User: What is the target?

Advisor: It is a heavy-metal-associated (HMA) domain from a Brachyspira protein.

User: The target sequence is: MKNVTIKIKGMGCQNCVKAVTEELSALDGVSKVNVSLENACAEVEYDESKVSTDKMLDTIKELEYEPSL

The starting antibody Fv is: VH: EVQLVESGGDLVKPGGSLKLSCAASGFTVSTGPMSWVRQTPDKRLEWVATILRSGSAKYYPDTVKGRFTISRDNAKNTLYLQMSSLKSEDTAMYYCTRREKINGEILKVRDYWGQGTSVTVSS VL: NIMMTQSPSSLAVSAGEKVTMNCKSSQSLYNSDYEKNYLAWYQQKPGQSPKLLIYWASDRESGVPDRFTGSGSGTDFTLTISSVQTEDLAVYYCHQNLDKIILTFGGGTKLEIK

Here is the predicted structure of the unmutated complex.
């Protein structure tokens, strides 16, 4: 299990946080997701043999936010 | 070249069921959020369902929760709205919508709308 | 949820007149990361689907005439038509783009041409 912090630019509401949380949690290999509107980031615990950070970034981009590591 | 075509609207009695379809072209339905929005006879626009990219995250307002189910068939590139326990208040033109970047800019959004499909619920 | 309130609900004017319609949101639509207000205006002519007119509160979509002007910030927004044409007969809706899950719209302003 690895941990990553993904910076997220563009979240402006609580449903924004909910959407990011749900979409990251749905990825196979993601075990924990904590999204903070105040800190503009997602903290993700994951199995690197099942999911890549690039997949997490793509997931966030499809919600039209701007993620970075 | 994005196109959304709704179908399946009909006249039904209260308590009835109906399944609406939204055939998509020019994009893949599983790559981002999609929604159903209805327009009631008084011309108000009301959100009725959203499905996120994962396909398992689905959201509804309290007015339709438990009665409507949004879903999609990725092989047919089609979005659905299964409606049950229909009420006269559900009478509306139903649109499917897709939010998309305008001119390739990640921060612009525009909703693509189909032509709508008409649902009438009356005794 | 972000509630949207439009006024007036309807108005009728002669061609060439100026019209103004208003939209209020229950929370600020300003996104400080991008310095944009996530407010759009849609035009729906009789028998048609809604068509995007204004995005980011004040930017005209391609092909939209200069007579349409969006303004405002935060919670208060205005759509102005400087010289109404007969083809502008429509219902106009404001819509917030901040929430990616819940789509909310103003109640609409019906514009009629005398």
């Amino acid at each position: 299990m690895k941990n990553v912090t993904i910076k997220i630019k563009g979240m402006g509401c609580q449903n924004c946080v909910k959407a990011v949380t749900e979409e990251l949690s749905a990825l196979d290999g993601v075990s924990k997701v904590n999204v903070s509107l105040e800190n503009a980031c997602a903290e993700v615990e994951y199995d690197e043999s099942k999911v890549s950070t690039d997949k997490m970034l793509d997931t966030i981009k499809e919600l039209e936010y701007e993620p970075s590591l | 070249e994005v196109q959304l075509v709704e179908s399946g609207g009909d006249l039904v009695k209260p308590g009835g069921s109906l399944k609406l379809s939204c055939a998509a072209s020019g994009f893949t339905v599983s790559t981002g959020p999609m929604s159903w929005v209805r327009q009631t006879p008084d011309k108000r626009l009301e959100w009725v369902a959203t499905i996120l990219r994962s396909g398992s995250a689905k959201y509804y307002p309290d007015t339709v929760k438990g009665r409507f189910t949004i879903s999609r068939d990725n092989a047919k590139n089609t979005l659905y709205l299964q409606m049950s326990s229909l009420k006269s208040e559900d009478t509306a033109m139903y649109y499917c919508t897709r939010r998309e970047k305008i001119n390739g800019e990640i921060l612009k959004v525009r909703d693509y709308w189909g032509q709508g499909t008409s649902v009438t619920v009356s005794s | 949820n972000i509630m949207m309130t439009q006024s007036p609900s309807s108005l009728a004017v002669s061609a060439g007149e100026k019209v103004t319609m208003n939209c209020k949101s229950s929370q600020s639509l300003y996104n400080s990361d991008y310095e944009k207000n996530y407010l759009a205006w849609y035009q729906q002519k009789p028998g048609q689907s809604p068509k995007l007119l204004i995005y980011w509160a004040s930017d005209r979509e391609s092909g939209v005439p200069d007579r349409f002007t969006g303004s405002g910030s935060g919670t208060d927004f205005t759509l102005t038509i400087s010289s109404v044409q007969t083809e502008d007969l429509a219902v106009y809706y404001c819509h917030q783009n901040l929430d990616k899950i819940i789509l909310t719209f103003g109640g609409g302003t019906k514009l009629e041409i005398k």

Where is the site?

Advisor: It spans Lys9 to Cys13, a helix from Asn15 to Glu23, and Glu62 to Glu66. Numbering is sequential along each chain. Antibody residues are marked HC (heavy chain) or LC (light chain), and unmarked residues are the target's.

All structures and effects on binding here are computed, not measured. Each variant is made from the best design so far and compared with it.

User: What does LC p.Asn31Gly/p.Leu98Phe do?

Advisor: Its rank is essentially unchanged, so it is not kept. LC Gly31 loses the asparagine's hydrogen bond to the Gly10 backbone, and LC Phe98 touches Gly12 but no longer Cys13. The contacts don't explain why these losses cost so little.

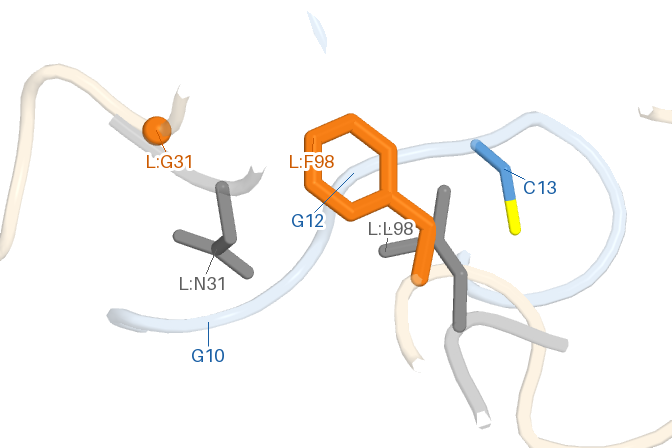
LC p.Asn31Gly/p.Leu98Phe by Gly10, Gly12 and Cys13, with old side chains gray, new ones orange and target residues blue. In every panel, a dashed line is a polar contact in that particular model; the description keeps to bonds found in a majority of the models.

User: And HC p.Pro33Met?

Advisor: Predicted affinity increases, making this the best design so far. Proline only grazes Glu62 and Leu63, whereas methionine settles against Leu63. A longer, flexible nonpolar side chain probably suits that hydrophobic spot among the glutamates.

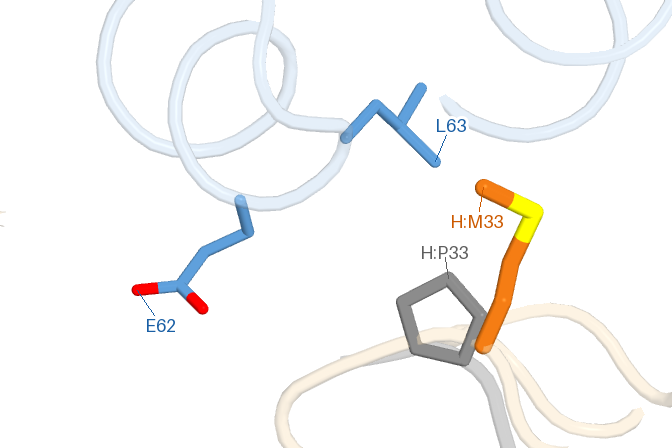
HC p.Pro33Met beside Glu62 and Leu63.

User: What about HC p.Arg53Lys with LC p.Leu98Phe?

Advisor: The pair ranks worse and is dropped. Lysine trades arginine's salt bridge to Glu23 and hydrogen bond to Thr59 for a salt bridge to Glu62, staying near the like-charged Lys55. LC Phe98 adds contact with Cys13. Either substitution could be responsible.

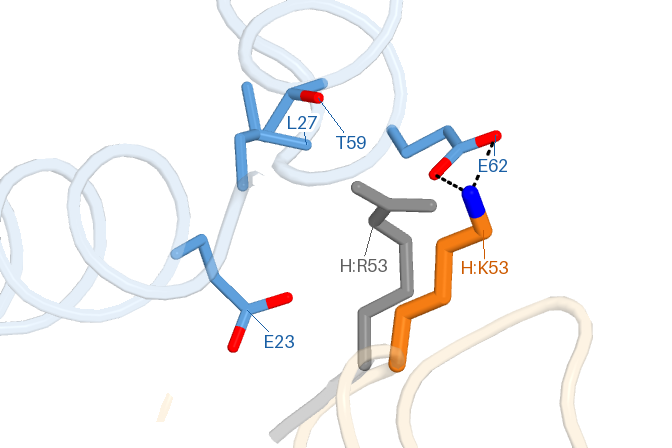
HC p.Arg53Lys with Glu23, Thr59 and Glu62.

User: How does HC p.Lys108Tyr with LC p.Asp33Ser fare?

Advisor: It scores above the best design so far and replaces it. LC Ser33 keeps aspartate's contacts with Lys9 and the Gly10 backbone, and neither residue at HC 108 makes steady contact here. However, the pose shifts: HC Leu52 moves from Ala19 to Leu63, HC Ser54 moves from Glu23 to Glu62, and HC Met33 reaches Glu64. That reseating may explain the gain.

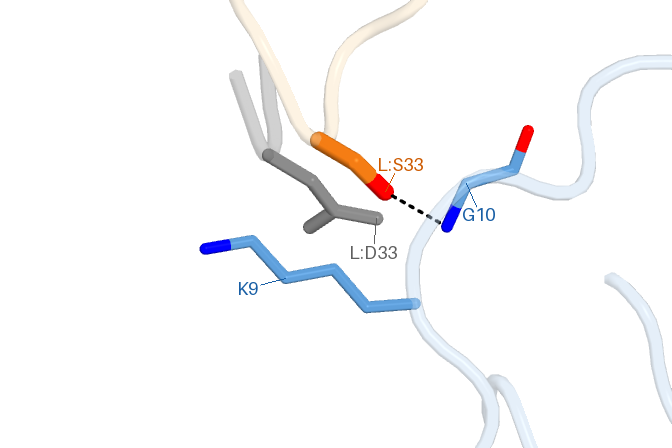
LC p.Asp33Ser beside Lys9 and Gly10.

User: HC p.Ile106Val with LC p.Leu98Phe?

Advisor: Predicted affinity is far lower, so both are discarded. HC Ile106 lies along Glu64, Tyr65 and Glu66, while the shorter valine just brushes Glu64. LC Phe98 gains Cys13, but LC Gln27 loses its hydrogen bond to the Gly12 backbone. Lost packing is a plausible cause, though it isn't isolated.

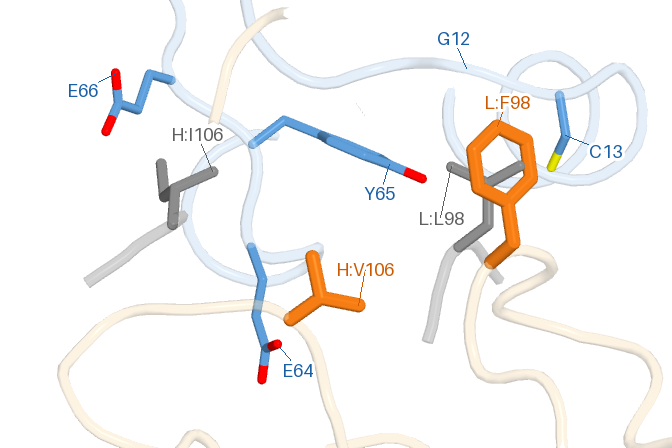
HC p.Ile106Val and LC p.Leu98Phe with Gly12, Cys13 and Glu64 to Glu66.

User: What of HC p.Ser54Ala with LC p.Asp99Leu/p.Ile101Phe?

Advisor: This variant ranks far worse. Alanine has no hydroxyl for Glu62, leaving a backbone hydrogen bond. LC Leu99 gives up aspartate's hydrogen bond to Asn15 and its contact with Cys13. LC Phe101 fits more closely against Ala19 and Leu63, apparently without making up for the lost polar partners.

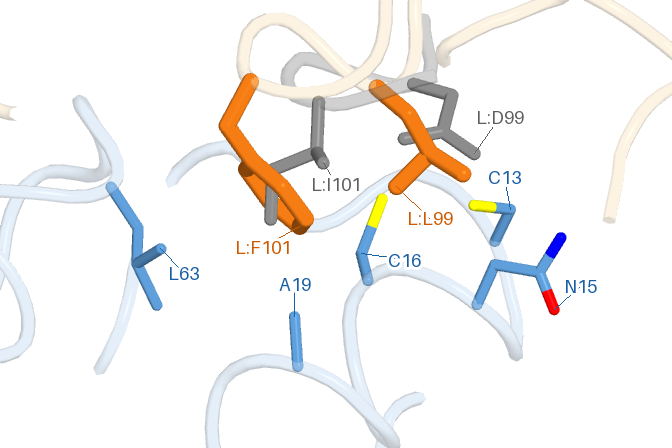
LC p.Asp99Leu/p.Ile101Phe near Cys13, Asn15, Ala19 and Leu63.

User: And LC p.Lys100Glu/p.Ile102Leu?

Advisor: It is predicted to bind worse. LC Lys100 rests against Tyr65, whereas glutamate loses that contact and puts a negative charge near Glu64, where repulsion is likely. LC Leu102 also draws away from Asn15.

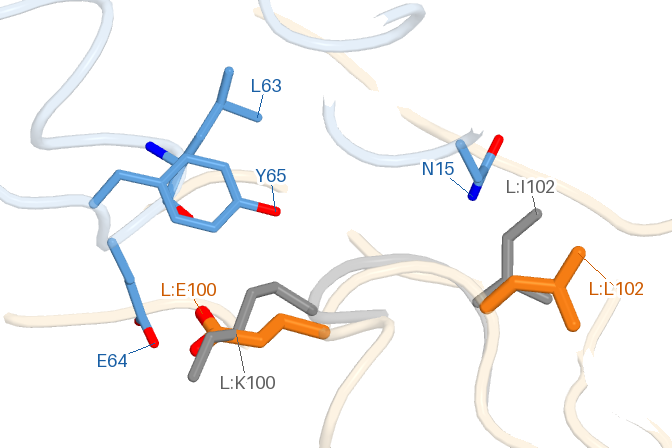
LC p.Lys100Glu/p.Ile102Leu with Asn15, Glu64 and Tyr65.

User: How about HC p.Leu52Pro/p.Tyr59Arg with LC p.Ile101Asn?

Advisor: Predicted affinity decreases. Proline surrenders most of leucine's packing against Glu62 and Leu63, which may be the cost. HC Arg59 swaps tyrosine's hydrogen bond to Glu23 for a salt bridge to Glu22 and contact with Ala19. LC Asn101, like the isoleucine, remains peripheral.

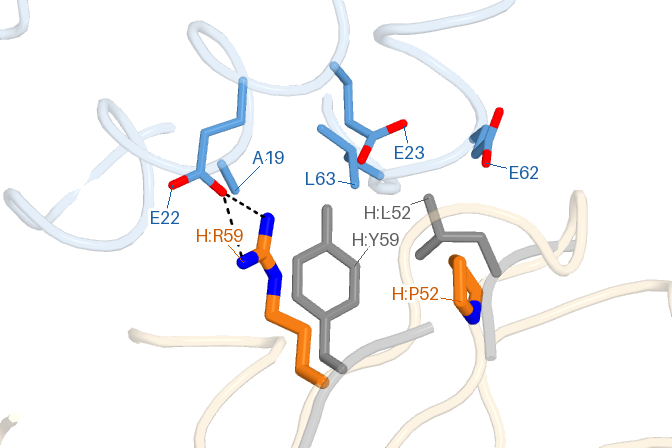
HC p.Leu52Pro/p.Tyr59Arg with Ala19, Glu22, Glu23, Glu62 and Leu63.

User: HC p.Ser56Ile/p.Tyr59Val?

Advisor: That scores below the best design so far. HC Ser56 hydrogen-bonds to Glu62 and HC Tyr59 to Glu23, and neither replacement holds a steady contact. These carboxylates presumably prefer hydroxyls to hydrocarbon.

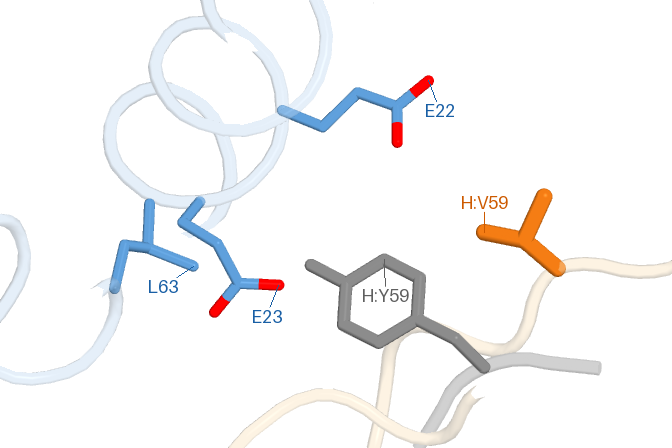
HC p.Tyr59Val near Glu22, Glu23 and Leu63.

User: What happens with HC p.Arg53Gly and LC p.Asn31Leu?

Advisor: The variant ranks better, and both substitutions carry forward. Glycine gives up most of arginine's contact with Glu62, while LC Leu31 lies against Gly10 instead of hydrogen-bonding to its backbone. Elsewhere, HC Arg99 gains a salt bridge to Glu64. Glycine's exposed backbone may offer leucine a good surface, but neither substitution can be credited alone.

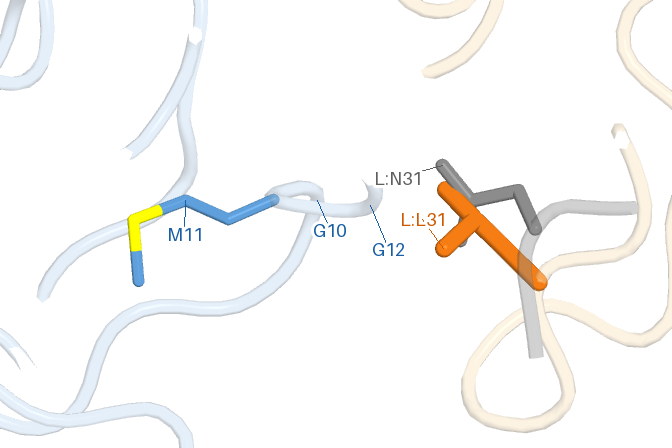
LC p.Asn31Leu beside Gly10, Met11 and Gly12.

User: And HC p.Asp111Glu with LC p.Ala57Glu/p.Leu98Ile?

Advisor: Predicted affinity is higher, giving a new best design so far. HC 111 and LC 57 make no steady target contact before or after. LC Ile98 extends leucine's Gly12 contact to Cys13. Phenylalanine does that too in variants that rank worse, so this contact alone doesn't explain the gain.

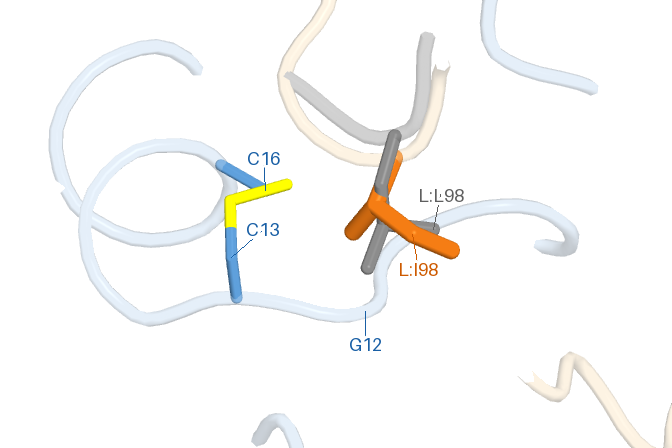
LC p.Leu98Ile with Gly12, Cys13 and Cys16.

User: What does HC p.Met33Phe do?

Advisor: It scores far below the methionine design. Both side chains touch Leu63 and Glu64, so the contacts don't account for the drop. The rigid ring may fit poorly where methionine can bend.

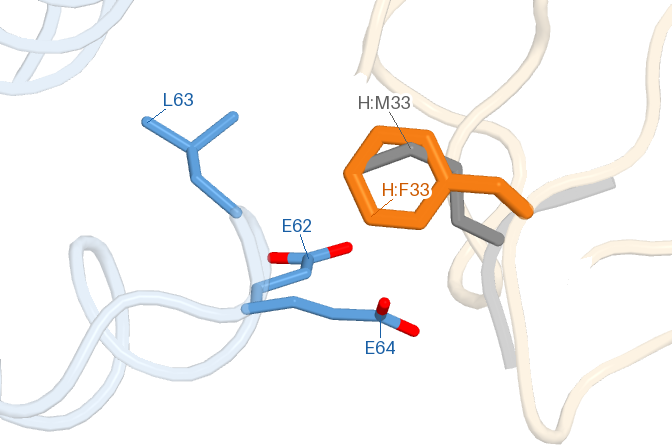
HC p.Met33Phe against Glu62, Leu63 and Glu64.

User: HC p.Arg99Asn with LC p.Ser33Asp/p.Ile102Asn?

Advisor: Predicted affinity holds about level, and the variant is not adopted. HC Asn99 turns the Glu64 salt bridge into a hydrogen bond, LC Asp33 adds one to the Gly10 backbone, and LC Asn102 loosens contact with Asn15. These effects may be small or may cancel.

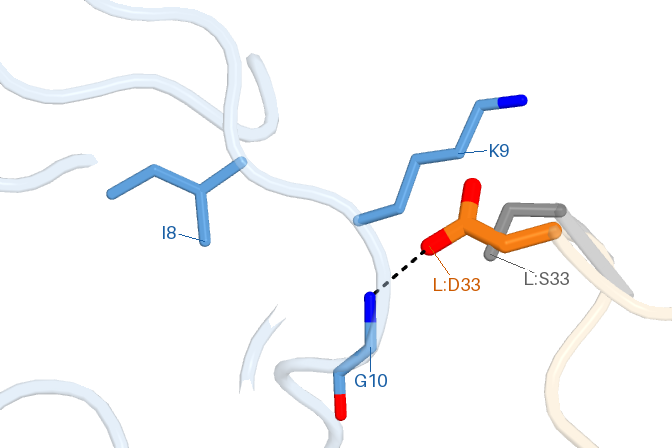
LC p.Ser33Asp near Ile8, Lys9 and Gly10.

User: How about HC p.Ser54Asn?

Advisor: The ranking hardly moves, so serine stays. Asparagine keeps the backbone hydrogen bond to Glu62 and replaces the hydroxyl's bond with packing, seemingly an even trade.

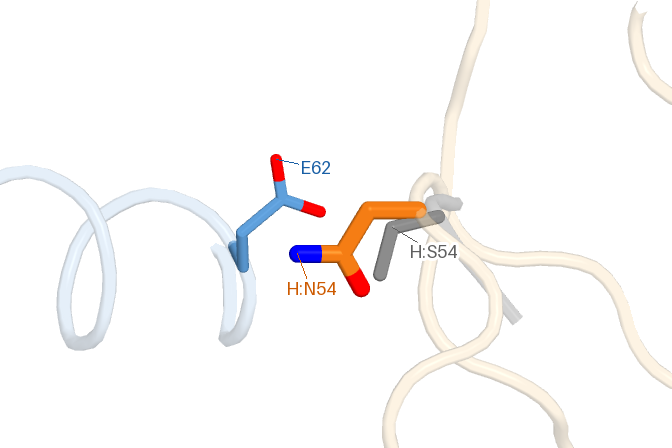
HC p.Ser54Asn beside Glu62.

User: And LC p.Ser33Gln?

Advisor: It scores about level and is set aside. Glutamine retains the Lys9 contact and adds a hydrogen bond to the Gly10 backbone. That bond may merely replace one to water.

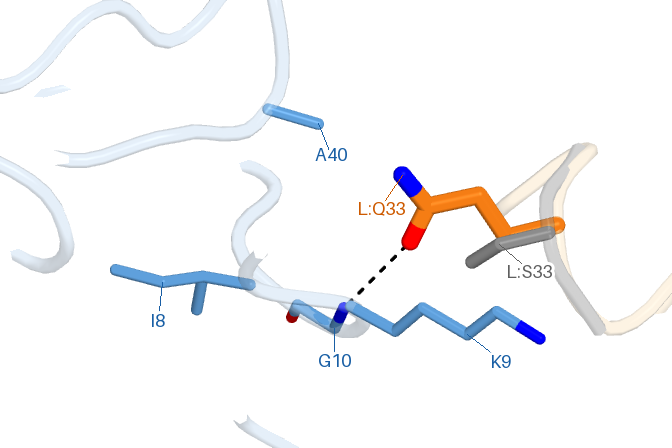
LC p.Ser33Gln with Ile8, Lys9, Gly10 and Ala40.

User: What about HC p.Met33Ile with LC p.Lys100Pro?

Advisor: The pair is predicted to bind worse. HC Ile33 keeps Leu63 but misses Glu64, and proline exchanges lysine's contacts with Glu64 and Tyr65 for Asn15 and Cys16. HC Leu52 and HC Ser54 slip back toward Ala19 and Glu23, suggesting a poorer hold on the stretch around Leu63.

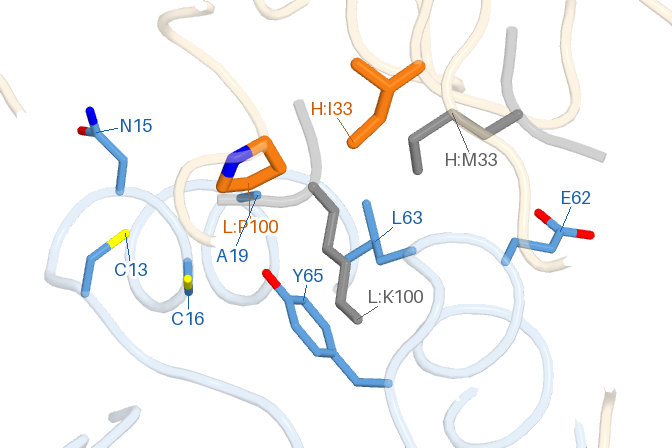
HC p.Met33Ile and LC p.Lys100Pro with Asn15, Cys16, Leu63 and Tyr65.

User: HC p.Met33Ala?

Advisor: Predicted affinity decreases sharply. Alanine loses Leu63 and scarcely reaches Glu64, probably leaving a gap where methionine sat.

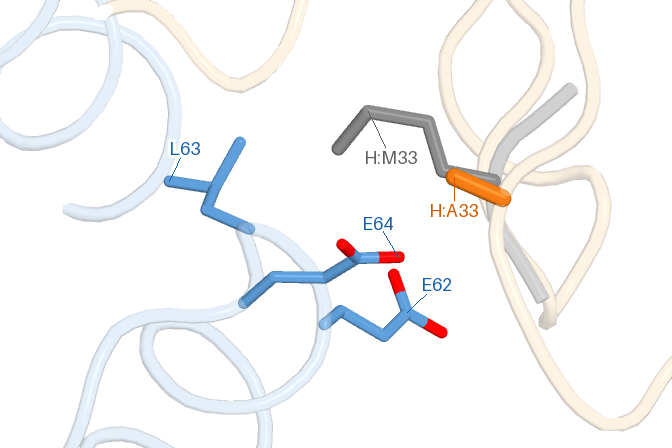
HC p.Met33Ala facing Glu62, Leu63 and Glu64.

User: And HC p.Leu52Phe with LC p.Ile102Leu?

Advisor: It ranks far worse. HC Phe52 keeps Leu63 but loses Glu62, and HC Met33 loses both Leu63 and Glu64, perhaps crowded out by the ring. LC Leu102 again pulls back from Asn15.

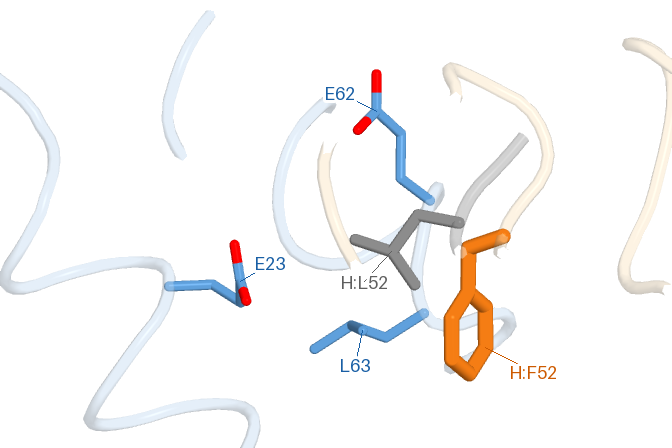
HC p.Leu52Phe near Glu23, Glu62 and Leu63.

User: Which design is best overall?

Advisor: The one carrying HC p.Pro33Met/p.Arg53Gly/p.Lys108Tyr/p.Asp111Glu and LC p.Asn31Leu/p.Asp33Ser/p.Ala57Glu/p.Leu98Ile. It ranks far better than the start, and its interface is modelled with confidence.

Its sequence is: VH: EVQLVESGGDLVKPGGSLKLSCAASGFTVSTGMMSWVRQTPDKRLEWVATILGSGSAKYYPDTVKGRFTISRDNAKNTLYLQMSSLKSEDTAMYYCTRREKINGEILYVREYWGQGTSVTVSS VL: NIMMTQSPSSLAVSAGEKVTMNCKSSQSLYLSSYEKNYLAWYQQKPGQSPKLLIYWESDRESGVPDRFTGSGSGTDFTLTISSVQTEDLAVYYCHQNIDKIILTFGGGTKLEIK

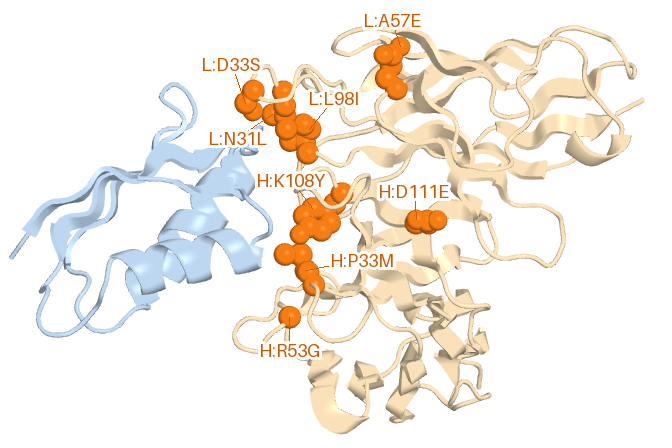
The final complex, with the target pale blue, the binder pale orange and side chains that differ from the start as orange spheres.

User: What does this target want from a binder?

Advisor: The predictions most clearly favor a long, flexible nonpolar side chain against Leu63 and Glu64. Methionine at HC 33 outranks proline, alanine and phenylalanine in single substitutions.

The other preferences rest mostly on combined substitutions or modelled contacts. Aliphatic side chains appear to suit HC 52 against Glu62 and Leu63, HC 106 against Glu66, and LC 31 and LC 98 along the Gly10 to Cys13 loop. The glutamates take polar partners: HC Tyr59 for Glu23, HC Ser54 for Glu62 and LC Tyr34 for Glu66. Around Glu64, HC Arg99 supplies a salt bridge, while HC Tyr108 and LC Lys100 provide packing. LC Asp99 hydrogen-bonds to Asn15. Several polar residues seem tolerated at HC 54 and LC 33.

The predictions argue against an aromatic ring at HC 33 or HC 52, a shorter side chain at HC 33 or HC 106, a negative charge at LC 100, and nonpolar replacements for the hydrogen-bonding partners of Asn15, Glu23 and Glu62.